Side-chain changes in a minibinder against an archaeal TATA-box-binding protein

Target, archaeal TATA-box-binding protein: MVEDDDIEIQNVVASATFNQRLPLDRIAIYLENTEYEPEQFPGLVYRLENPKAAALLFGSGKVVCTGTKSPEQAKEATHKIIDELREADVEIDTKPDVTVQNIVASSQLEGTLNQKQ

Starting binder, 72 residues: SIYFFFSPENEPIQKKLMDLVKEFLKSKDKKEPLKKVFSFADEQFEKGGDDETQFLFINALADVVQIFYLNN

Here is the predicted structure of the unmutated complex.
């Protein structure tokens, strides 16, 4: 009944790959909640609140999204990033490949061991 | 699990990436080590690598981003 309650997803990592270069300087102008300092870091960091996540965008077209609590949230966050880029009037591939790359989970095994046999 | 399976041709890339991540984790001032991780990842993404290499960089980036930008 409560076996699934003993596993808690801590973080889900997803990526997206655009078949194009991303114009990070233009993206930084159009989107709020970005950090882009190309003289210090080659990527653009974009923070989302709903779902809470951080995305790292590279000029090569690679996007890494982390900090979400489910595969569904990771995909939702990644698609919101894609939609935000389209609204920022930048030329992007509307069908990037989105992949859930990793799920980090923890389990709490305390108290009495369950009898299974 | 925290073990890697990789082809021999990816060993130098994996070692360099892991050394940079270790430097980031150990540093009190994380800005310069973070820059090194981002720069190495950017270089690799520009070259385009196989799926194993892409996976390694994606997860390393997620780790350093979690710590530096999302550190709860």
């Amino acid at each position: 009944m409560v076996e699934d309650d003993d596993i808690e997803i801590q973080n889900v990592v997803a990526s997206a790959t655009f078949n194009q270069r991303l114009p990070l300087d233009r993206i930084a102008i159009y989107l709020e909640n970005t950090e882009y300092e190309p003289e210090q870091f080659p990527g653009l960091v974009y923070r989302l609140e709903n779902p809470k996540a951080a995305a790292l965008l590279f000029g090569s077209g690679k996007v890494v999204c982390t900090g979400t609590k489910s595969p569904e949230q990771a995909k939702e966050a990644t698609h919101k990033i894609i939609d935000e880029l389209r609204e920022a009037d930048v030329e992007i591939d509307t069908k990037p490949d989105v992949t859930v790359q990793n799920i980090v989970a923890s389990s709490q095994l305390e108290g009495t061991l369950n009898q299974k046999q | 699990s925290i073990y890697f399976f990789f082809s021999p041709e990816n060993e130098p890339i994996q070692k360099k990436l892991m050394d940079l991540v270790k430097e980031f984790l150990k540093s009190k001032d994380k800005k310069e080590p973070l820059k090194k991780v981002f720069s190495f990842a950017d270089e690799q993404f520009e070259k385009g690598g196989d799926d194993e290499t892409q996976f390694l960089f994606i997860n390393a980036l997620a780790d350093v981003v979690q710590i530096f930008y999302l550190n709860n």

The site is a β-sheet face of the target and its bordering loops, met by binder helices 2 and 3. Target V13, V45, L56, F58 and V64 form a nonpolar surface, with F41 and P42 on an adjacent loop and charged R21, R47 and K62 nearby. All structures and binding outcomes here are computed predictions, not measurements. Each round changes the current lead, which is initially the starting binder.

Round 1 makes F45->L and Y69->K. Binder F45 rests against target F58 and K62, while Y69 contacts target E35, V45 and R47 and forms a backbone hydrogen bond with R47. Following these changes, the complex shows greatly impaired predicted binding. The variant has no reliable pose and is dropped. Losing aromatic surface is a plausible cause, but either change could be responsible.

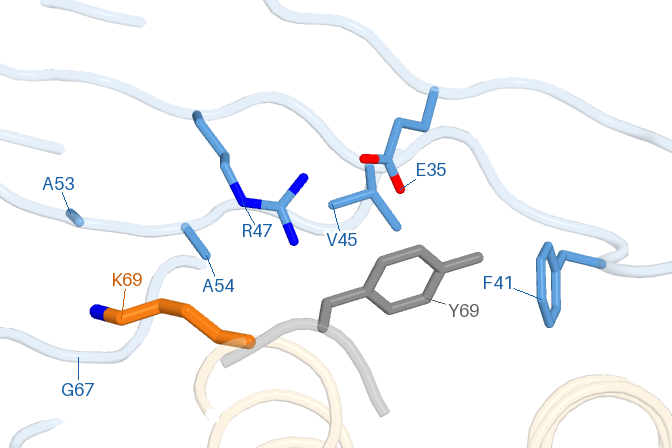
Y69->K near target E35, V45 and R47, with the old side chain gray, the new one orange and target residues blue. Each close-up shows one of several predicted models, with close polar atoms joined by dashes; some don't hold up in repeat predictions, and the text doesn't count them.

Round 2 makes Q54->E and A62->G in helix 3. Binder Q54 hydrogen-bonds to target K62, and A62 sits against target V13 and T66. Carrying both changes, the modeled complex appears more stable than the current lead, and the variant takes its place. E54 forms a salt bridge with target K62, and G62 makes a backbone hydrogen bond with target T66. Binder L61 gains target V64, while E46 loses target S60 and L70 loses target T66. Charge pairing may help, as may a closer approach of the helix once the methyl group is gone; the two effects are not separated.

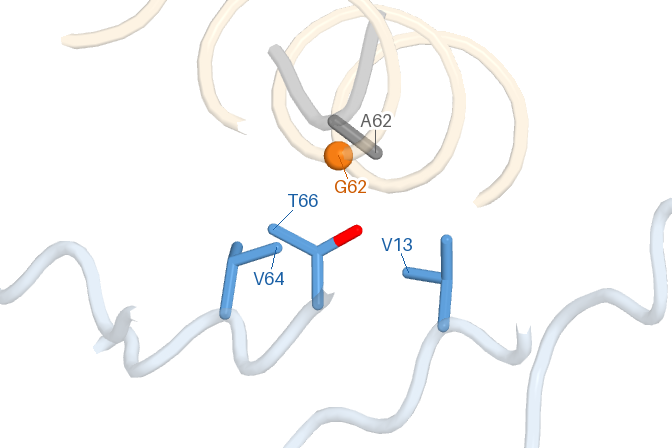
A62->G with target V13, V64 and T66.

Round 3 makes D42->E and G62->K. Binder D42 lies against target P42 and F58, and G62 has its backbone bond with target T66. Compared with the current lead, the pair produces looser predicted binding and is discarded. E42 keeps the same partners. The new lysine contacts target N11, V13 and T66, but the backbone bond disappears and contacts shift elsewhere, with binder K31 leaving target F41. A long side chain at 62 may hold the helix off the sheet, although E42 could also contribute.

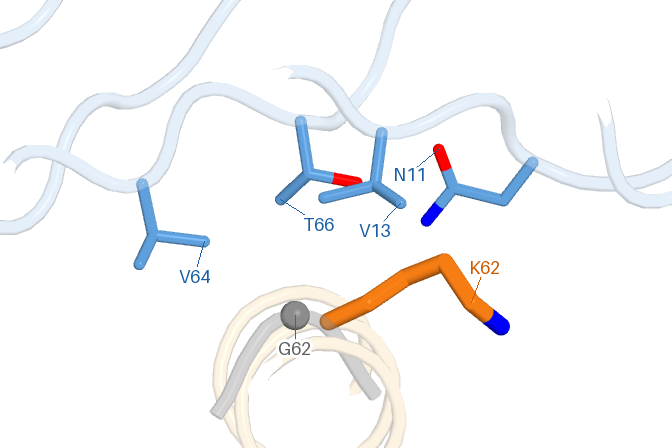
G62->K with target N11, V13, V64 and T66.

Round 4 makes F45->H alone, replacing the binder ring that meets target F58 and K62. Following this change, the complex shows severely impaired predicted binding, and the lead stands. No dependable pose emerges. Histidine is aromatic but smaller and more polar, so it probably covers the target's phenyl ring and lysine stem less well.

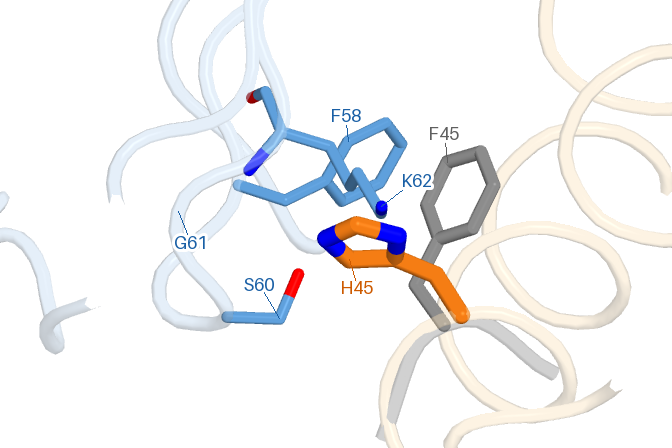
F45->H laid onto the earlier pose, with target F58, S60 and K62.

Round 5 makes D42->W and G62->I, where the binder meets target P42 and F58 and target T66, respectively. Carrying these changes, the complex appears far less stable in the model than the current lead, which is retained. The binder cannot be placed with confidence. Both changes add bulk where the helices lie close to the target, so crowding at either position is a likely explanation.

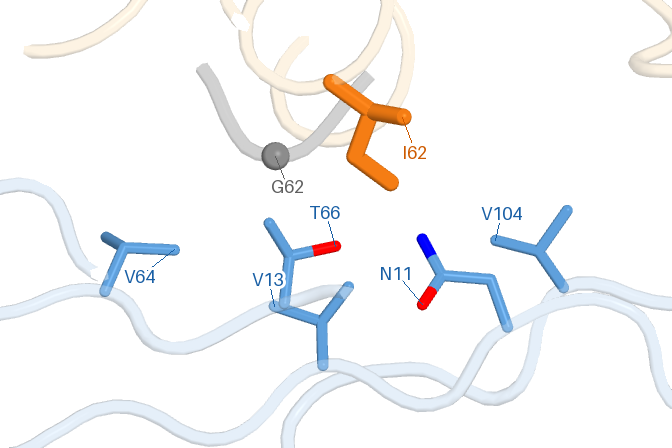
G62->I with target N11, V13, V64 and T66.

Round 6 makes F45->Y and E46->G. Binder F45 contacts target F58 and K62, and E46 forms a salt bridge with target R21. Relative to the current lead, the pair produces looser predicted binding and is not kept. Y45 preserves the ring's contacts and adds target V64, while G46 trades the salt bridge for a backbone hydrogen bond with target S60. Tyrosine thus supports a pose where histidine does not. The cost could come from its hydroxyl, the lost charge pair or glycine's weak helix propensity.

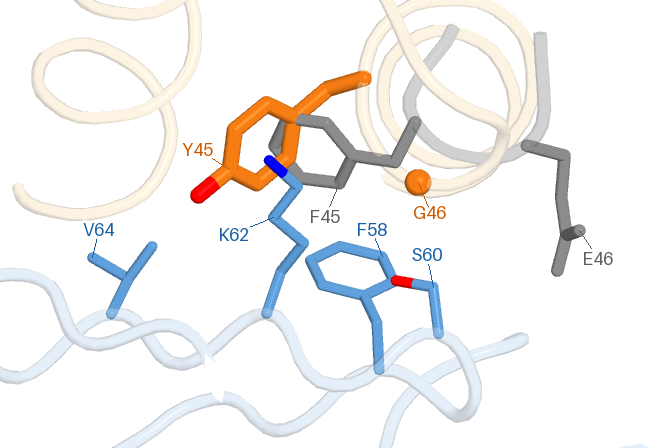
F45->Y and E46->G, with the old binder laid onto the new pose, beside target F58, S60, K62 and V64.

Round 7 makes S1->Q and F45->S. Binder S1 only grazes target V104, whereas F45 leans on target F58 and K62. Following these changes, the complex shows sharply impaired predicted binding, and the lead is unchanged. The pose is again undetermined. Removal of the ring is the likelier cause, given the histidine result, though S1->Q is not tested alone.

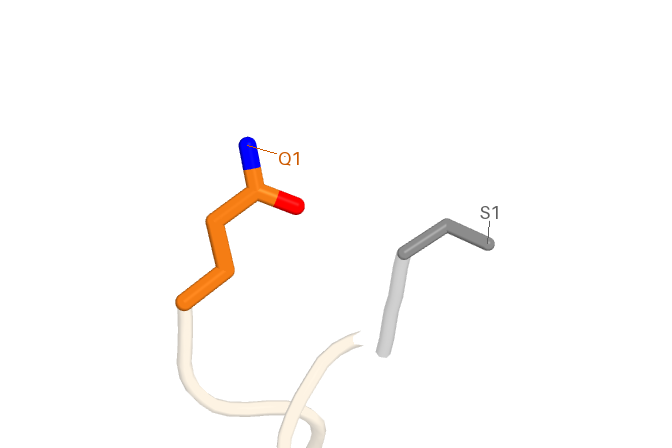
S1->Q laid onto the earlier pose, with no target residue close enough to draw.

Round 8 makes D42->P, at the helix 2 position touching target P42 and F58. Carrying proline, the modeled complex appears much less stable than the current lead, and the change is dropped. No trustworthy pose is found. Proline lacks the amide hydrogen needed within a helix and probably distorts the segment that presents binder F38, F45 and E46.

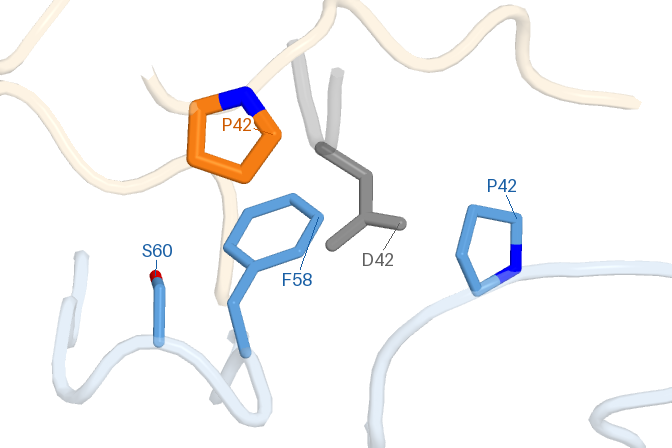
D42->P laid onto the earlier pose, with target P42, F58 and S60.

Round 9 makes Q66->N in helix 3, where the binder's glutamine contacts target N11. Compared with the current lead, this change produces tighter predicted binding, and the variant becomes the lead. N66 touches the same target residue. The amide, shorter by a methylene, may fit more comfortably, but the contacts do not explain the gain.

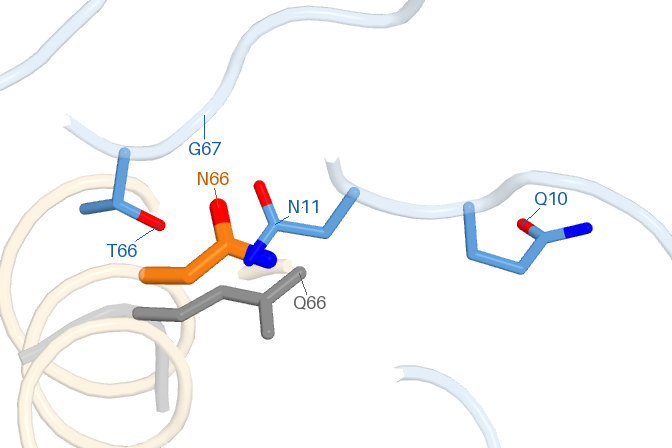
Q66->N with target Q10, N11, T66 and G67.

Round 10 makes E52->K and D63->E. Binder E52 has no persistent target contact, and D63 just brushes target N11. Following these changes, the complex shows greatly impaired predicted binding, and neither is kept. The variant lacks a credible pose, which such marginal contacts do not account for. Reversing the charge at 52 might disturb the binder itself or its approach to the basic residues of the site.

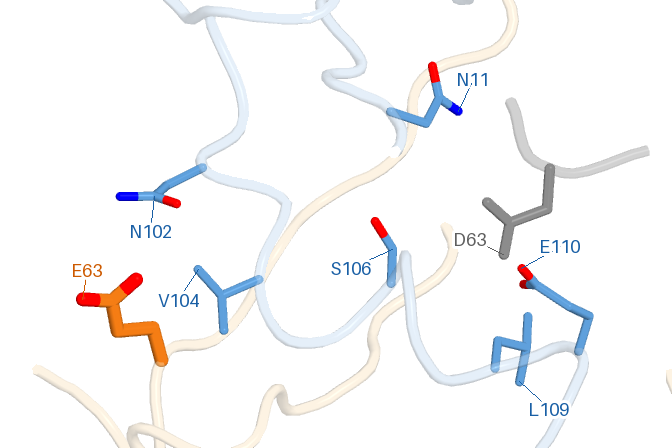
D63->E laid onto the earlier pose, with target N11, S106, L109 and E110.

Round 11 makes F38->I and S39->T in helix 2. Binder F38 sits against target F41, P42 and L56, while S39 skims target P42. Carrying both changes, the modeled complex appears about as stable as the current lead, which stays. I38 keeps the ring's partners and adds target F58, binder L61 loses target L56, and T39 remains peripheral. A branched nonpolar side chain seems able to fill this patch about as well as a ring.

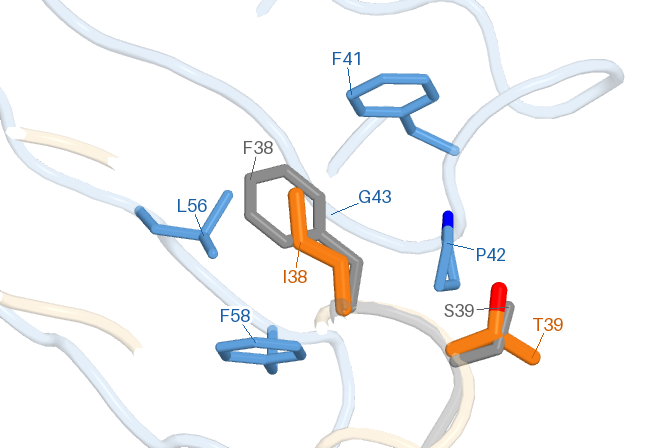
F38->I and S39->T with target F41, P42, L56 and F58.

Round 12 makes E54->V, replacing the binder's salt-bridge partner for target K62. Against the current lead, this change produces roughly equivalent predicted binding and is not adopted. V54 packs against the same lysine. Nonpolar contact may substitute for the charge pair, so the salt bridge appears dispensable. This makes glycine the more plausible source of the round 2 gain, without establishing it.

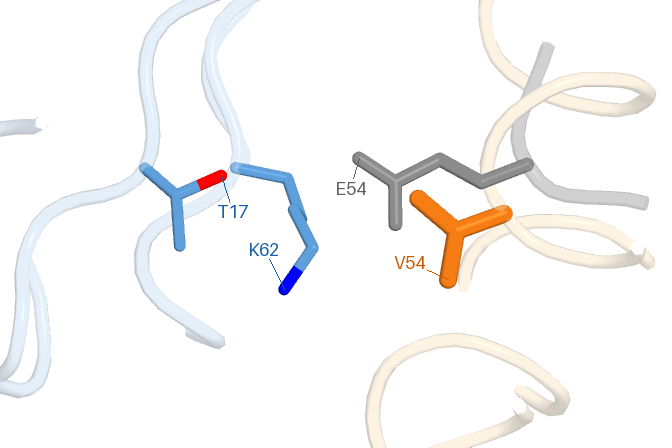
E54->V with target T17 and K62.

Round 13 makes N59->I. In the current lead, binder N59 has only glancing contact with target V13, Q101 and I103. Following this change, the complex shows essentially unchanged predicted binding, and the lead stands. I59 settles against target Q101 and N102. These polar neighbors probably offer little reward for added nonpolar surface.

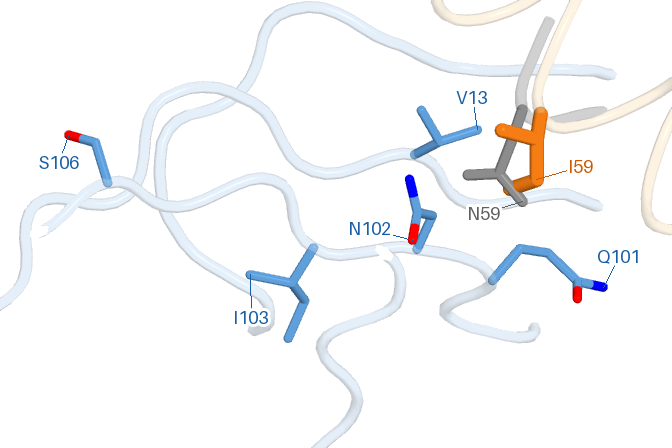
N59->I with target V13, Q101, N102 and I103.

Round 14 makes S39->T alone, where the binder skims target P42. Carrying threonine, the modeled complex appears about as stable as the current lead, and serine is retained. The contact remains faint, suggesting that the extra methyl group finds little to bury against.

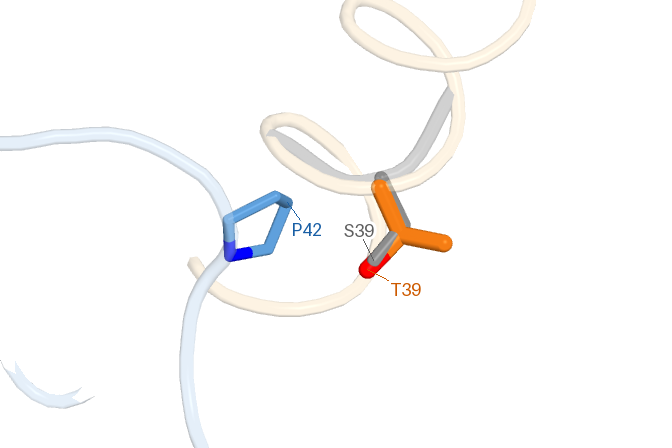
S39->T with target P42.

Round 15 combines F38->I and N59->I. Binder F38 contacts target F41, P42 and L56, and N59 lightly meets target V13, Q101 and I103. Compared with the current lead, the pair produces about equivalent predicted binding and is set aside. I38 again adds target F58, and I59 contacts target N102. Binder E54 and N66 gain packing with target K62 and T66, respectively, but binder K31 and L34 lose target F41, and L61 loses target L56. The gains and losses seem to offset each other.

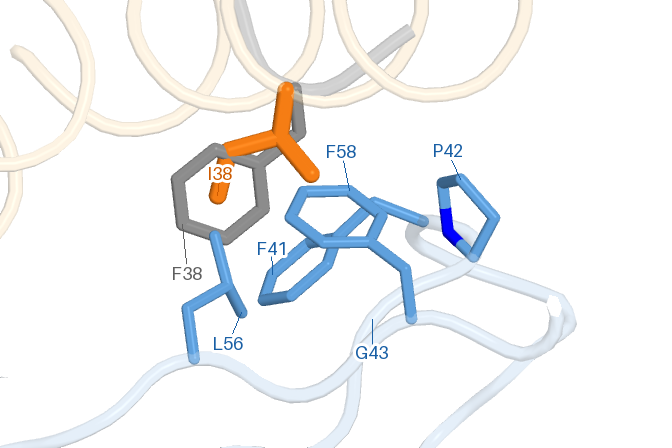
F38->I with target F41, P42, L56 and F58.

Round 16 makes F38->I alone, at the binder position facing target F41, P42 and L56. Following this change, the complex shows much the same predicted binding, and phenylalanine stays. I38 keeps those partners and reaches target F58, while binder K31, L34 and L61 lose the same contacts as in round 15. Isoleucine alone is therefore enough to redistribute the packing, with no evident net benefit.

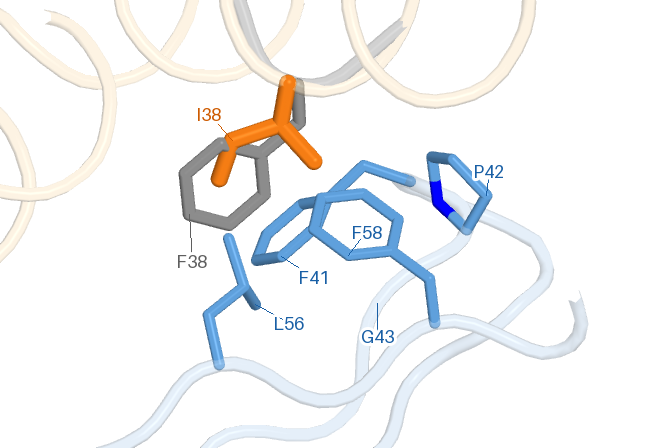
F38->I with target F41, P42, G43, L56 and F58.

Round 17 makes L34->F and D63->E. Binder L34 rests on target F41, and D63 grazes target N11. Carrying these changes, the modeled complex appears far less stable than the current lead, and both are dropped. F34 and E63 keep the same partners, while binder F38 gains target G43 and F58 and binder K31 loses target F41. The larger ring may shift helix 2 against the loop, but these modest rearrangements do not explain so large a loss.

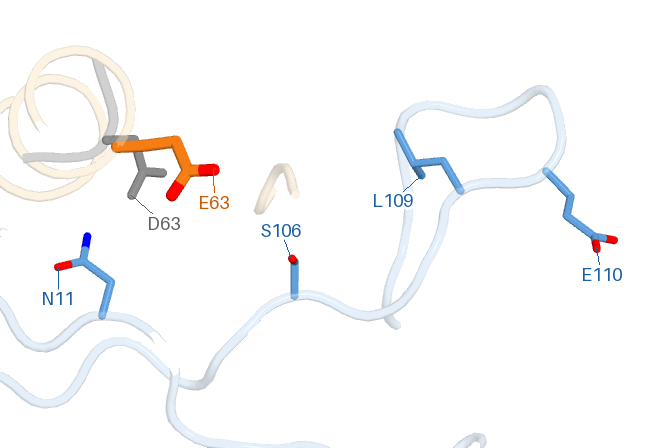
D63->E with target N11, S106, L109 and E110.

Round 18 makes I2->W and D42->L. Binder I2 contacts target L109, and D42 contacts target P42 and F58. Relative to the current lead, the pair produces looser predicted binding and is discarded. W2 has no lasting target contact, while L42 keeps the aspartate's partners. The loss could reflect the missing L109 contact, a poorer fit at 42 or both.

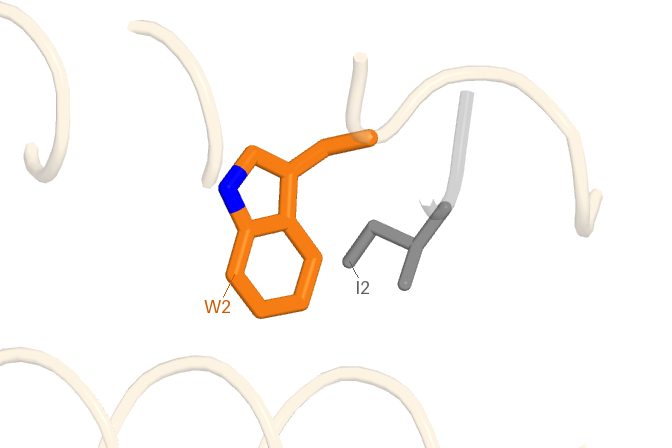
I2->W, with the old binder laid onto the new pose and no target residue close enough to draw.

Round 19 makes D63->E alone, where the binder brushes target N11. Following this change, the complex shows about unchanged predicted binding, and the lead is retained. E63 makes no consistent target contact. Since this change is tolerated by itself, the large losses in rounds 10 and 17 probably arise from E52->K and L34->F, either alone or in combination with it.

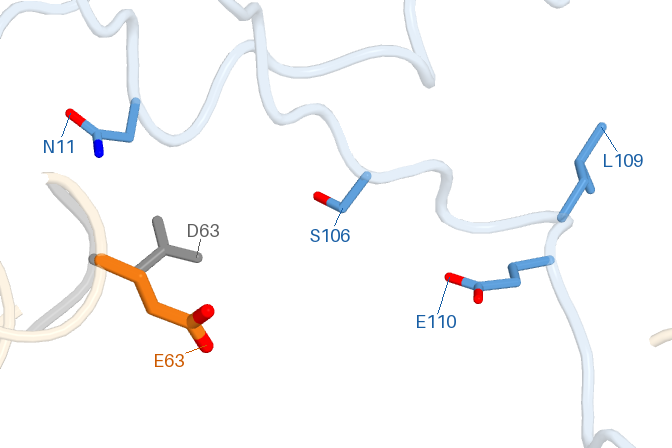
D63->E with target N11, S106, L109 and E110.

The best design overall comes from round 9 and carries Q54->E, A62->G and Q66->N. Its interface is modeled with confidence, and its predicted binding is far better than that of the starting binder.

Final binder: SIYFFFSPENEPIQKKLMDLVKEFLKSKDKKEPLKKVFSFADEQFEKGGDDETEFLFINALGDVVNIFYLNN

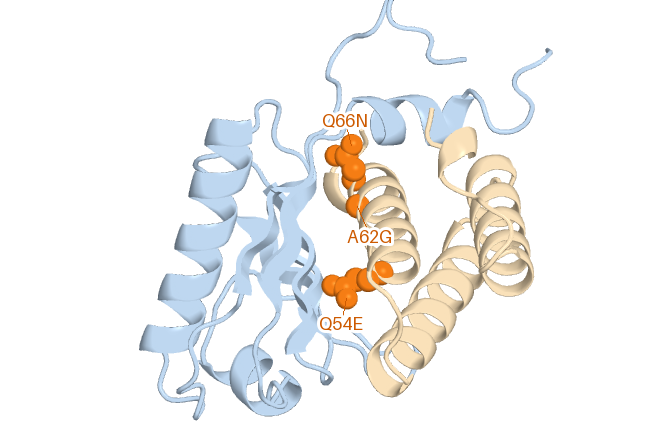
The final complex, with the target pale blue, the binder pale orange and side chains that differ from the start as orange spheres.

For this target, the predictions favor a nonpolar core on helices 2 and 3. Binder position 45 is best served by phenylalanine against target F58 and K62, and position 38 accepts phenylalanine or isoleucine beside target F41, P42 and L56. Binder I58, L61, V65 and L70 cover the sheet, though none is varied. Close to target T66 and N11, the predictions favor compact residues: glycine at binder 62, introduced together with E54, and asparagine at 66. Binder 54 can meet target K62 with glutamate or valine, and the changes tried at 39, 59 and 63 matter little on their own. Binder I2, D42, E46 and Y69 are worth keeping, since every variant replacing them fares worse, although only proline at 42 is tested singly. The predictions argue against that proline, smaller or more polar residues at 45 and, less certainly, bulk at 34 or 62 and lysine at 52.